# Shaping a minibinder for a Nocardia GAF and ANTAR protein

A tyrosine near the start of the target chain stands out in this site, beside a helical surface rich in leucine and valine. The target is a GAF and ANTAR domain-containing protein from Nocardia, possibly just one domain of it, and the binder is a helical protein of 71 residues. All structures and effects here are computed, and none is measured.

Target sequence: MSKEYIVLEQLVRPLSQITADLVRDAAPVNTLPRINELCTRLLSGDAAAIVVRDPHGIERVLPMTDDRPDLIRLLETYAGNGPWTASTASLDVVEVDRIDDERWPELGRDLAATGCRWVCAAPMVLGTEAVGSLVLFSEQDLALDPAQRTVVQTLADLVTLSLCQESDRARAELLALRALSTFDDRVRYEHAVGMVAGRLGIDAGRAATLLRAHADARDLSVAAISREVTSGTFDWSELDRPA

Starting binder: SARELLERKFEKVKEETEEAAEEAEESGDEEGGVSAAALLAFLQSDGFAALIDLMLEIAEEEEEEEEEEEE

Structure prediction before any mutation:
Amino acid sequence: MSKEYIVLEQLVRPLSQITADLVRDAAPVNTLPRINELCTRLLSGDAAAIVVRDPHGIERVLPMTDDRPDLIRLLETYAGNGPWTASTASLDVVEVDRIDDERWPELGRDLAATGCRWVCAAPMVLGTEAVGSLVLFSEQDLALDPAQRTVVQTLADLVTLSLCQESDRARAELLALRALSTFDDRVRYEHAVGMVAGRLGIDAGRAATLLRAHADARDLSVAAISREVTSGTFDWSELDRPA
Amino acid sequence: SARELLERKFEKVKEETEEAAEEAEESGDEEGGVSAAALLAFLQSDGFAALIDLMLEIAEEEEEEEEEEEE
Repeated sequence: MSKEYIVLEQLVRPLSQITADLVRDAAPVNTLPRINELCTRLLSGDAAAIVVRDPHGIERVLPMTDDRPDLIRLLETYAGNGPWTASTASLDVVEVDRIDDERWPELGRDLAATGCRWVCAAPMVLGTEAVGSLVLFSEQDLALDPAQRTVVQTLADLVTLSLCQESDRARAELLALRALSTFDDRVRYEHAVGMVAGRLGIDAGRAATLLRAHADARDLSVAAISREVTSGTFDWSELDRPA
Repeated sequence: SARELLERKFEKVKEETEEAAEEAEESGDEEGGVSAAALLAFLQSDGFAALIDLMLEIAEEEEEEEEEEEE
């Protein structure tokens, strides 16, 4: 088998898995990270992130397993005022390929502090509006040609399809996790998951699923349930009951 | 060819998407039918074709680089 076909299979497999999962209307937990990985591989980037706009128009970074904290802080520093904001406003790809970009005079320095030299944002378009953006970072100097700009837009479209095909509950849960807007709330959530896992003797993934399902059953946010668990006001008998 | 291989692979996905849209219509699941139609439009879009073209280009470039190293 020639190397061309081997490399092609490696590139195609994640895309094929994403599209097949979307056809089956499955709630695939790994679809968004797979799109991010495909984006970095195809466009020679180093990290990708998804920024969503909440119902009030506030930009929030969708949490991913392998997030770089420095890039998350950068995204949050420029929330409402950065390349991803400009991308959603213009409904077009926005690329920052110069350290001295006059649109954001301090961004080049702030980006360099993360080790990155380049960033772009592509809008996640639903109907006539952007509901967020796909953001790609690189530690190398890049300049997208027209075909590559089409590809990053297409990957943003794939993110949009993935979010729109998840249940309203699952999408709301992802946004609620990001709406845990302070470091303390995120740490509290992670601590609550660990406490559930330890109490029930189950792994963290299953504990997180039970905690989110319980929050949903009580019509409360995951943040509110996490505060109950970590503050000692949580009624553990609610999780001990058979389904 | 490499392109033909990819086209056959995604033709099956397109067929499954069309079947999902038909099942949604027959069962009255309007939300499922809209979702399937959106995915089909994506698979048929110029953007998806550009994505495939880039994958083919990358694979070809990596084969050419390996051949040069072996000389």

Each variant is made from, and compared with, the current lead, initially the starting binder. Target residues are always marked as such; the rest are the binder's.

## L39Y/G47T/M55T

L39 touches target L22 and V23, the G47 backbone hydrogen-bonds to target T154, and M55 sits among target L11, L15, L38 and L42. Does L39Y/G47T/M55T confer improved recognition of the target?

Result: No, predicted recognition worsens sharply. No reliable complex emerges. Short, polar threonine plausibly suits the leucine cluster poorly, though any of the replacements could be responsible.

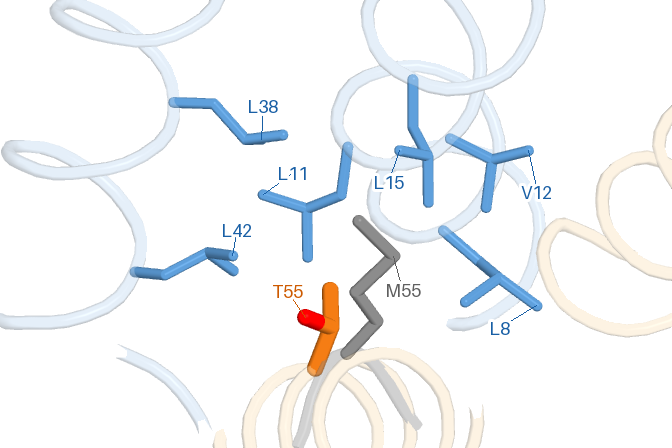
M55T, overlaid on the earlier pose near target L11, L15, L38 and L42, with the old side chain gray, the new orange and target residues blue. Dashes in these pictures mark polar contacts in a single prediction; only those that persist from model to model count as bonds in the text.

## T17S/G47R

T17 grazes target V23, and G47 bonds to target T154. With T17S/G47R, is binding tightened or loosened?

Result: Much loosened, the model predicts. R47 keeps the backbone bond, touches target Q153 and forms a salt bridge with target D157, while S17 still grazes target V23. These contacts do not explain the decline.

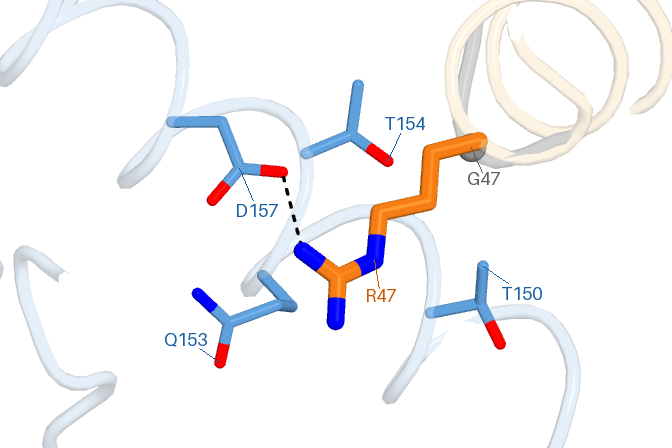
G47R beside target Q153, T154 and D157.

## A2L/T17I/M55A

A2 touches and hydrogen-bonds to target Y5, T17 skims target V23, and M55 fills the leucine cluster. Is there any binding benefit from A2L/T17I/M55A?

Result: None. It is a large predicted liability. L2 shifts to target L8 and I17 rests against target V23, but A55 reaches only target L11. A hollow left in the cluster probably outweighs the added contacts.

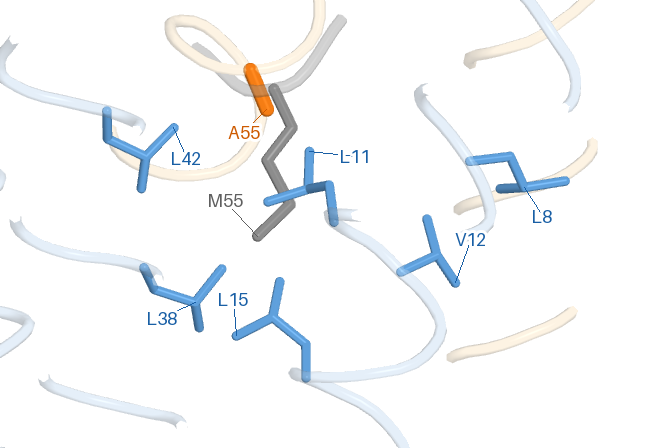
M55A among target L11, L15, L38 and L42.

## L6F/K9H

L6 lies against target L8 and V12, and K9 against target V12. Is L6F/K9H positive, negative or null for affinity?

Result: Negative, most likely, by prediction. Both rings keep the old partners, so the contacts offer no clear reason.

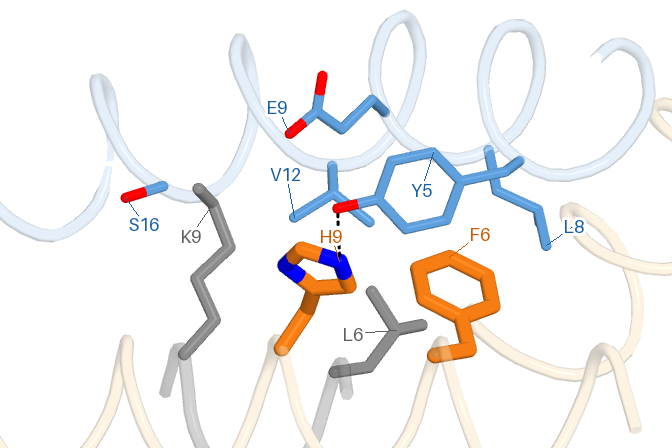
L6F and K9H near target L8, E9 and V12.

## L5Y/V34R

L5 touches target Y5, while V34 has no lasting partner. Does L5Y/V34R improve recognition?

Result: Yes, predicted recognition improves, and this variant becomes the current lead. Binder Y5 meets target Y5 and L8 and hydrogen-bonds to target E9, which also gains a salt bridge from K9. R34 only brushes target E166. Tyrosine is the likelier contributor, with a ring for the nonpolar surface and a hydroxyl for its acidic edge.

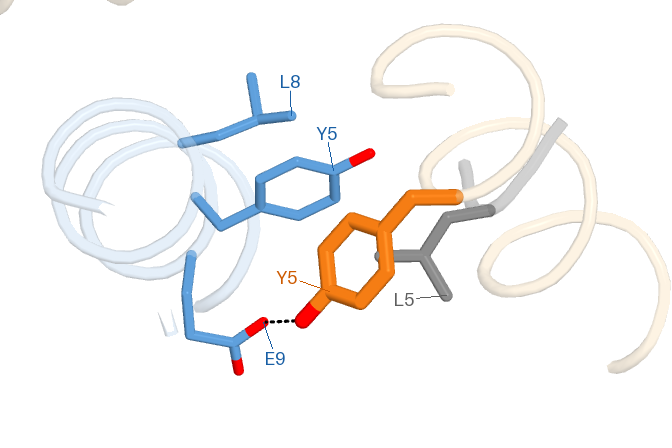
L5Y beside target Y5, L8 and E9.

## T17I/F42M/E62Y

T17 grazes target V23, and F42 covers target T154, L158 and L161. E62 touches target V7 and pairs with target R41. Does T17I/F42M/E62Y tighten or loosen binding?

Result: It loosens it, by the look of the prediction. I17 settles against target V23, but M42 retains only target L158, and Y62 cannot make the salt bridge. Losing the broad ring or the charge pair could account for this.

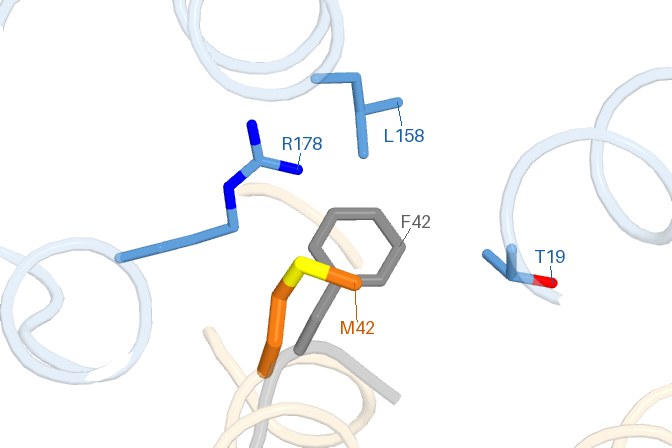
F42M near target T19 and L158, with the old binder overlaid on the new pose.

## F48I/A50V

F48 touches target L15, and A50 touches target T150. Does F48I/A50V bring any binding benefit?

Result: No predicted benefit and no harm, so the current lead stands. I48 leaves target L15 and skims target T154, while V50 adds target A147. Either small changes cancel or both positions tolerate these nonpolar replacements.

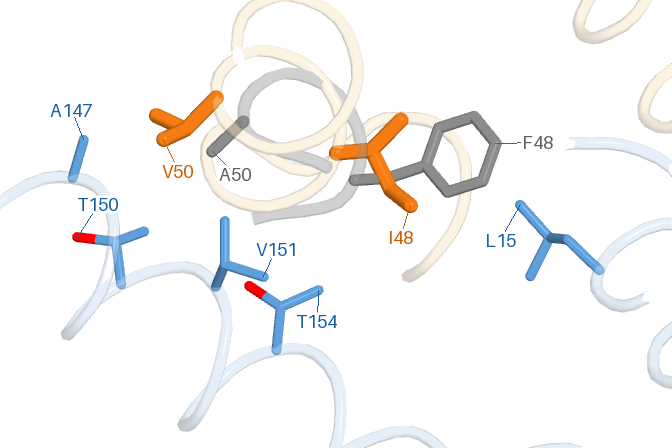
F48I and A50V near target L15, A147, T150 and T154.

## V13G/L39F/E60L

V13 rests on target T19, L39 touches target L22 and V23, and E60 brushes target E4. How does V13G/L39F/E60L rate for affinity?

Result: Negative, the prediction suggests. F39 adds target T19, but G13 loses it, and L60 remains marginal. The S35 bond to target Q165 and the E62 salt bridge also disappear. Glycine may weaken the first helix as well as removing a contact.

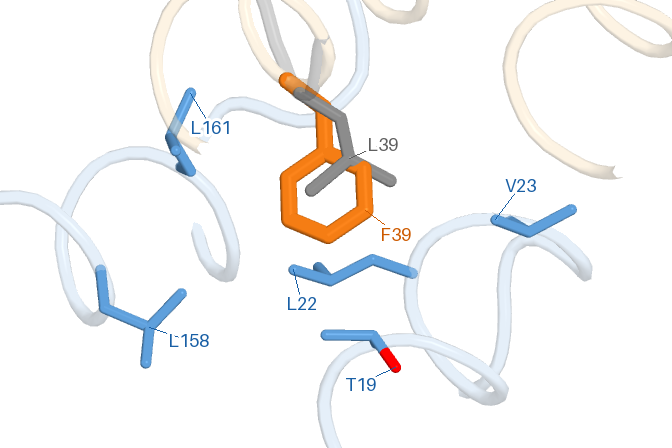
L39F near target T19, L22 and V23.

## A50D/L51F/A59E

A50 touches target T150, L51 touches target L155, and A59 nestles against target E4, V7 and L8. Does A50D/L51F/A59E confer improved recognition?

Result: No, predicted recognition is far worse. The model finds no dependable placement. Possible causes include crowding by F51, burial of the new charges, and repulsion between E59 and target E4.

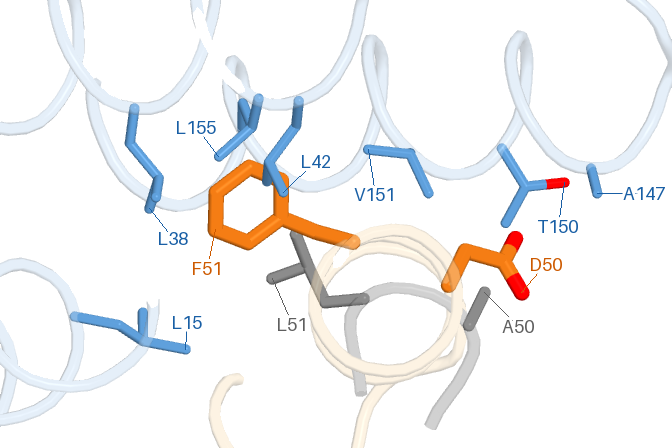
A50D and L51F, overlaid on the earlier pose near target T150, V151 and L155.

## F48L/E66W

F48 touches target L15, and E66 forms a salt bridge with target K3. With F48L/E66W, is binding tightened or loosened?

Result: Greatly loosened, as modelled. L48 has no stable partner, W66 only grazes target K3, and G47 loses its bond to target T154. Since F48I gives up target L15 without evident cost, the lost polar links are the stronger suspects.

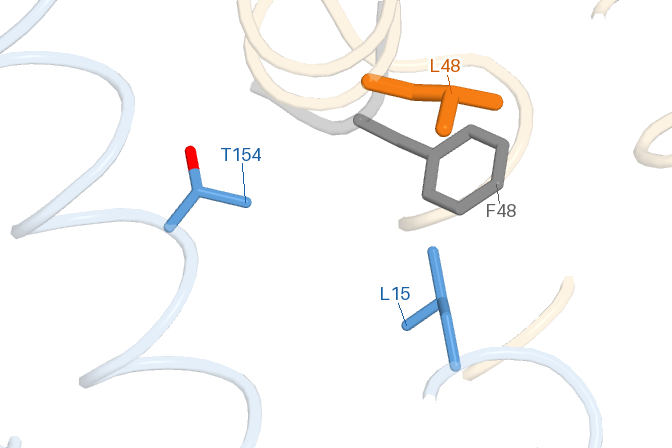
F48L near target L15 and T154.

## F42G/F48L/I58L

F42 covers target T154, L158 and L161, F48 meets target L15, and I58 touches target L11 and L42. Is there any binding benefit from F42G/F48L/I58L?

Result: None. It is a severe predicted liability. No credible complex forms. Removing the F42 ring is an obvious candidate, but F48L appears in the previous poor variant too.

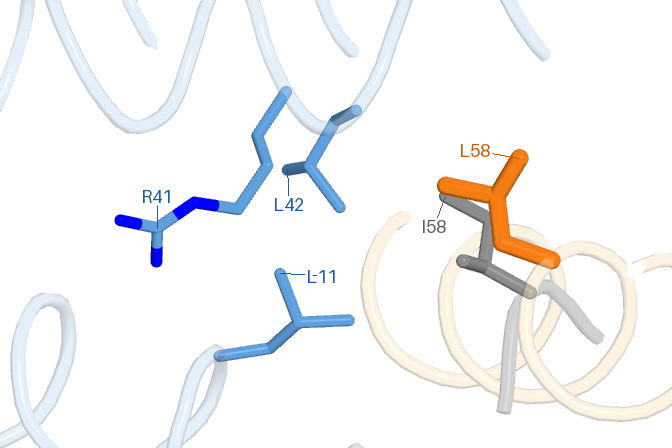
I58L beside target L11, R41 and L42.

## E31S/A59L

E31 pairs with target R171 but lies near the like charge of target E166. A59 fits against target E4, V7 and L8. Is E31S/A59L positive, negative or null for affinity?

Result: Most likely negative, as computed. S31 loses the salt bridge. L59 loses target V7 despite being larger, and M55 and L56 lose target L38 and L8 respectively. Extra bulk may push the third helix outward.

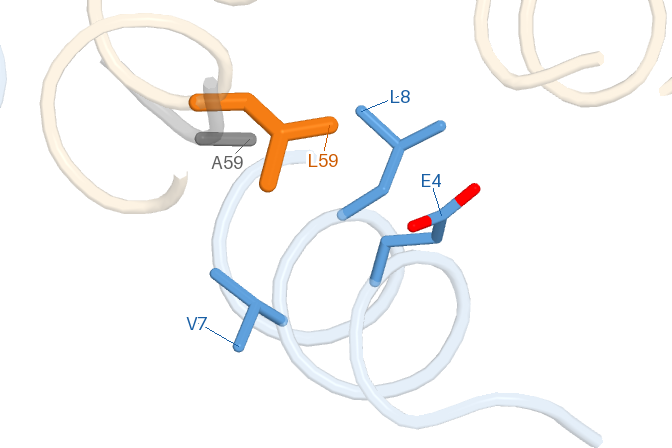
A59L against target E4, V7 and L8.

## S1G/K9F/F10K/S35R

The S1 backbone bonds to target Y5. K9 touches target V12 and pairs with target E9, F10 covers target V12, L15 and S16, and S35 bonds to target Q165. Does S1G/K9F/F10K/S35R improve recognition?

Result: Yes, recognition is predicted to improve, giving a new current lead. G1 keeps the backbone bond, and F9 takes over the patch that K10 vacates. R35 forms a salt bridge with target D25 and bonds to the backbone of target V23. The relocated ring and the arginine's long reach may both help.

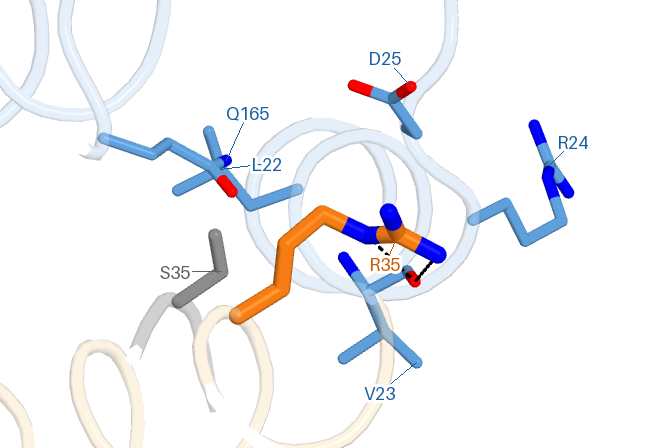
S35R near target V23, D25 and Q165.

## L6K/M55V

L6 touches target L8, and M55 touches target L11, L15 and L42. Does L6K/M55V tighten or loosen binding?

Result: Predicted binding is much looser. K6 has no steady partner, and V55 reaches only target L42. Valine, though nonpolar, seems too short. Every variant shortening M55 fares badly, but each carries other replacements too.

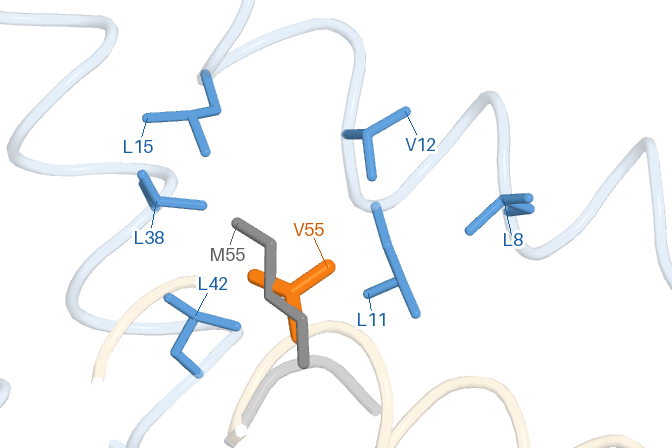
M55V among target L11, L15 and L42.

## Q44R/E63Q

Q44 makes no lasting contact, and E63 lies against the like-charged target E4. Does Q44R/E63Q offer any binding benefit?

Result: Neither benefit nor harm is predicted, and the current lead stays. R44 finds no partner. Q63 removes the like-charge pairing and bonds to the backbone of target K3 and E4, perhaps too near solvent to matter much.

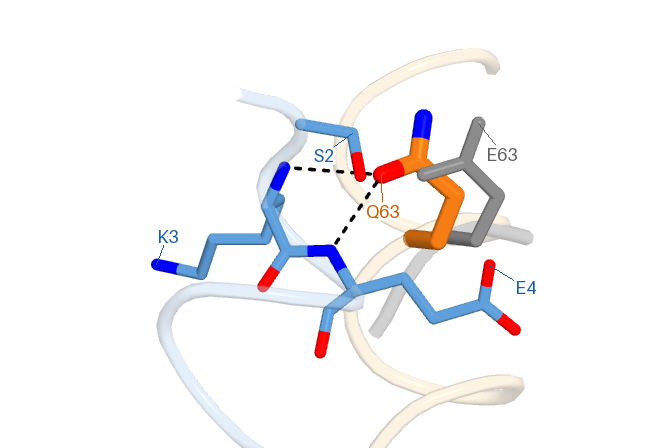
E63Q beside target K3 and E4.

## A38N/E62A/E63Q

A38 skims target L161. E62 touches target V7 and now pairs with target K3, while E63 adjoins target E4. How does A38N/E62A/E63Q rate for affinity?

Result: Positive, the model suggests, and this becomes the current lead. N38 rests on target L161 and hydrogen-bonds to target Q165. A62 still touches target K3 and V7 without the salt bridge, and Q63 bonds to the backbone of target E4. Given the previous variant, A38N or E62A probably matters more than E63Q.

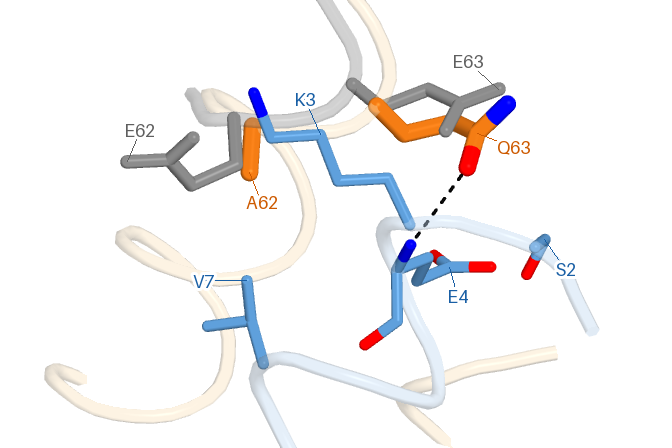
E62A and E63Q near target K3, E4 and V7.

## Q44R/Q63E

Q44 is unengaged, and Q63 bonds to the backbone of target E4. Does Q44R/Q63E confer improved recognition?

Result: No; predicted recognition is essentially unaffected, and the current lead is kept. R44 remains unengaged, while E63 loses the bond and restores the like-charge pairing. Position 63 again appears tolerant of either residue.

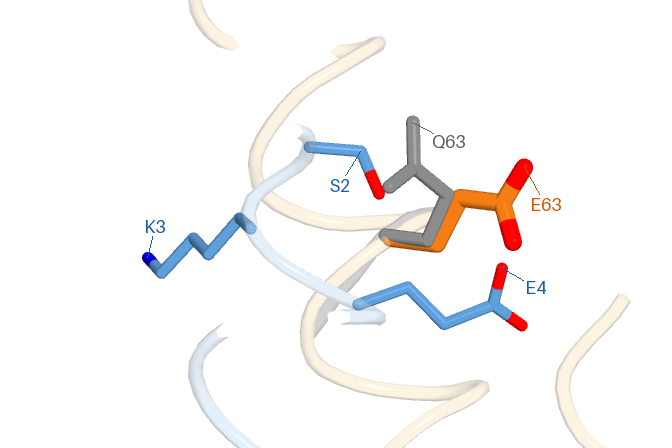
Q63E beside target K3 and E4.

## Y5L/F9K

Binder Y5 touches target Y5, L8 and V12 and bonds to target E9. F9 covers target V12, L15 and S16. With Y5L/F9K, is binding tightened or loosened?

Result: Loosened, according to the model. L5 keeps only target Y5, and K9 only target V12. With K10 still in place, no ring from the first helix covers this patch, which likely explains the loss.

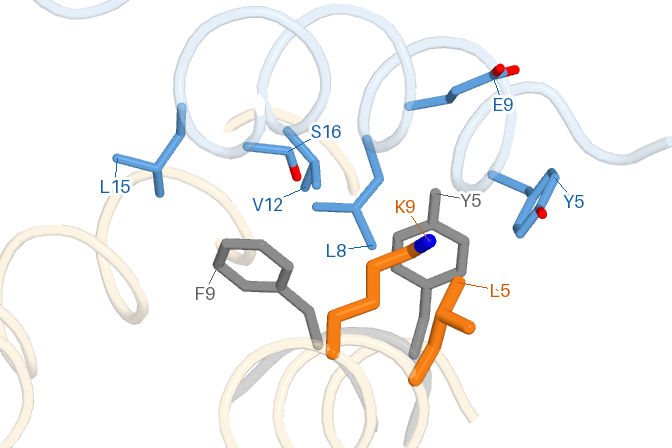
Y5L and F9K near target Y5, L8, E9, V12, L15 and S16.

## The final design

The best design carries S1G/L5Y/K9F/F10K/V34R/S35R/A38N/E62A/E63Q. Its interface is modelled with confidence, and it is predicted to bind far better than the starting binder.

Final binder: GAREYLERFKEKVKEETEEAAEEAEESGDEEGGRRAANLLAFLQSDGFAALIDLMLEIAEEAQEEEEEEEE

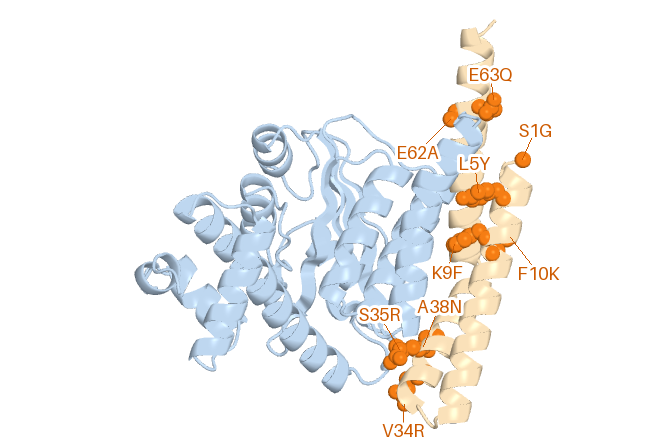
The final complex, with the target pale blue, the binder pale orange and side chains that differ from the start as orange spheres.

## What this target wants

The predictions favor a nonpolar core: long M55 in the leucine cluster, with L54 and I58 alongside, and broad F42 over target L158 and L161. Along the target's first helix, they favor binder Y5 reaching target E9 and an aromatic F9 covering target V12 to S16, supported by L6 and V13.

At the rim, they favor polar side chains with specific partners: R35 for target D25, N38 for target Q165 and E66 for target K3. Positions 44 and 63 seem tolerant of the residues tried.

Because replacements come in groups, the cautions are inferences. The predictions favor keeping G47 and A59 small, and disfavor shortening M55, removing the F42 ring, or putting glycine at 13 or leucine at 48. An added salt bridge does not by itself ensure better predicted binding.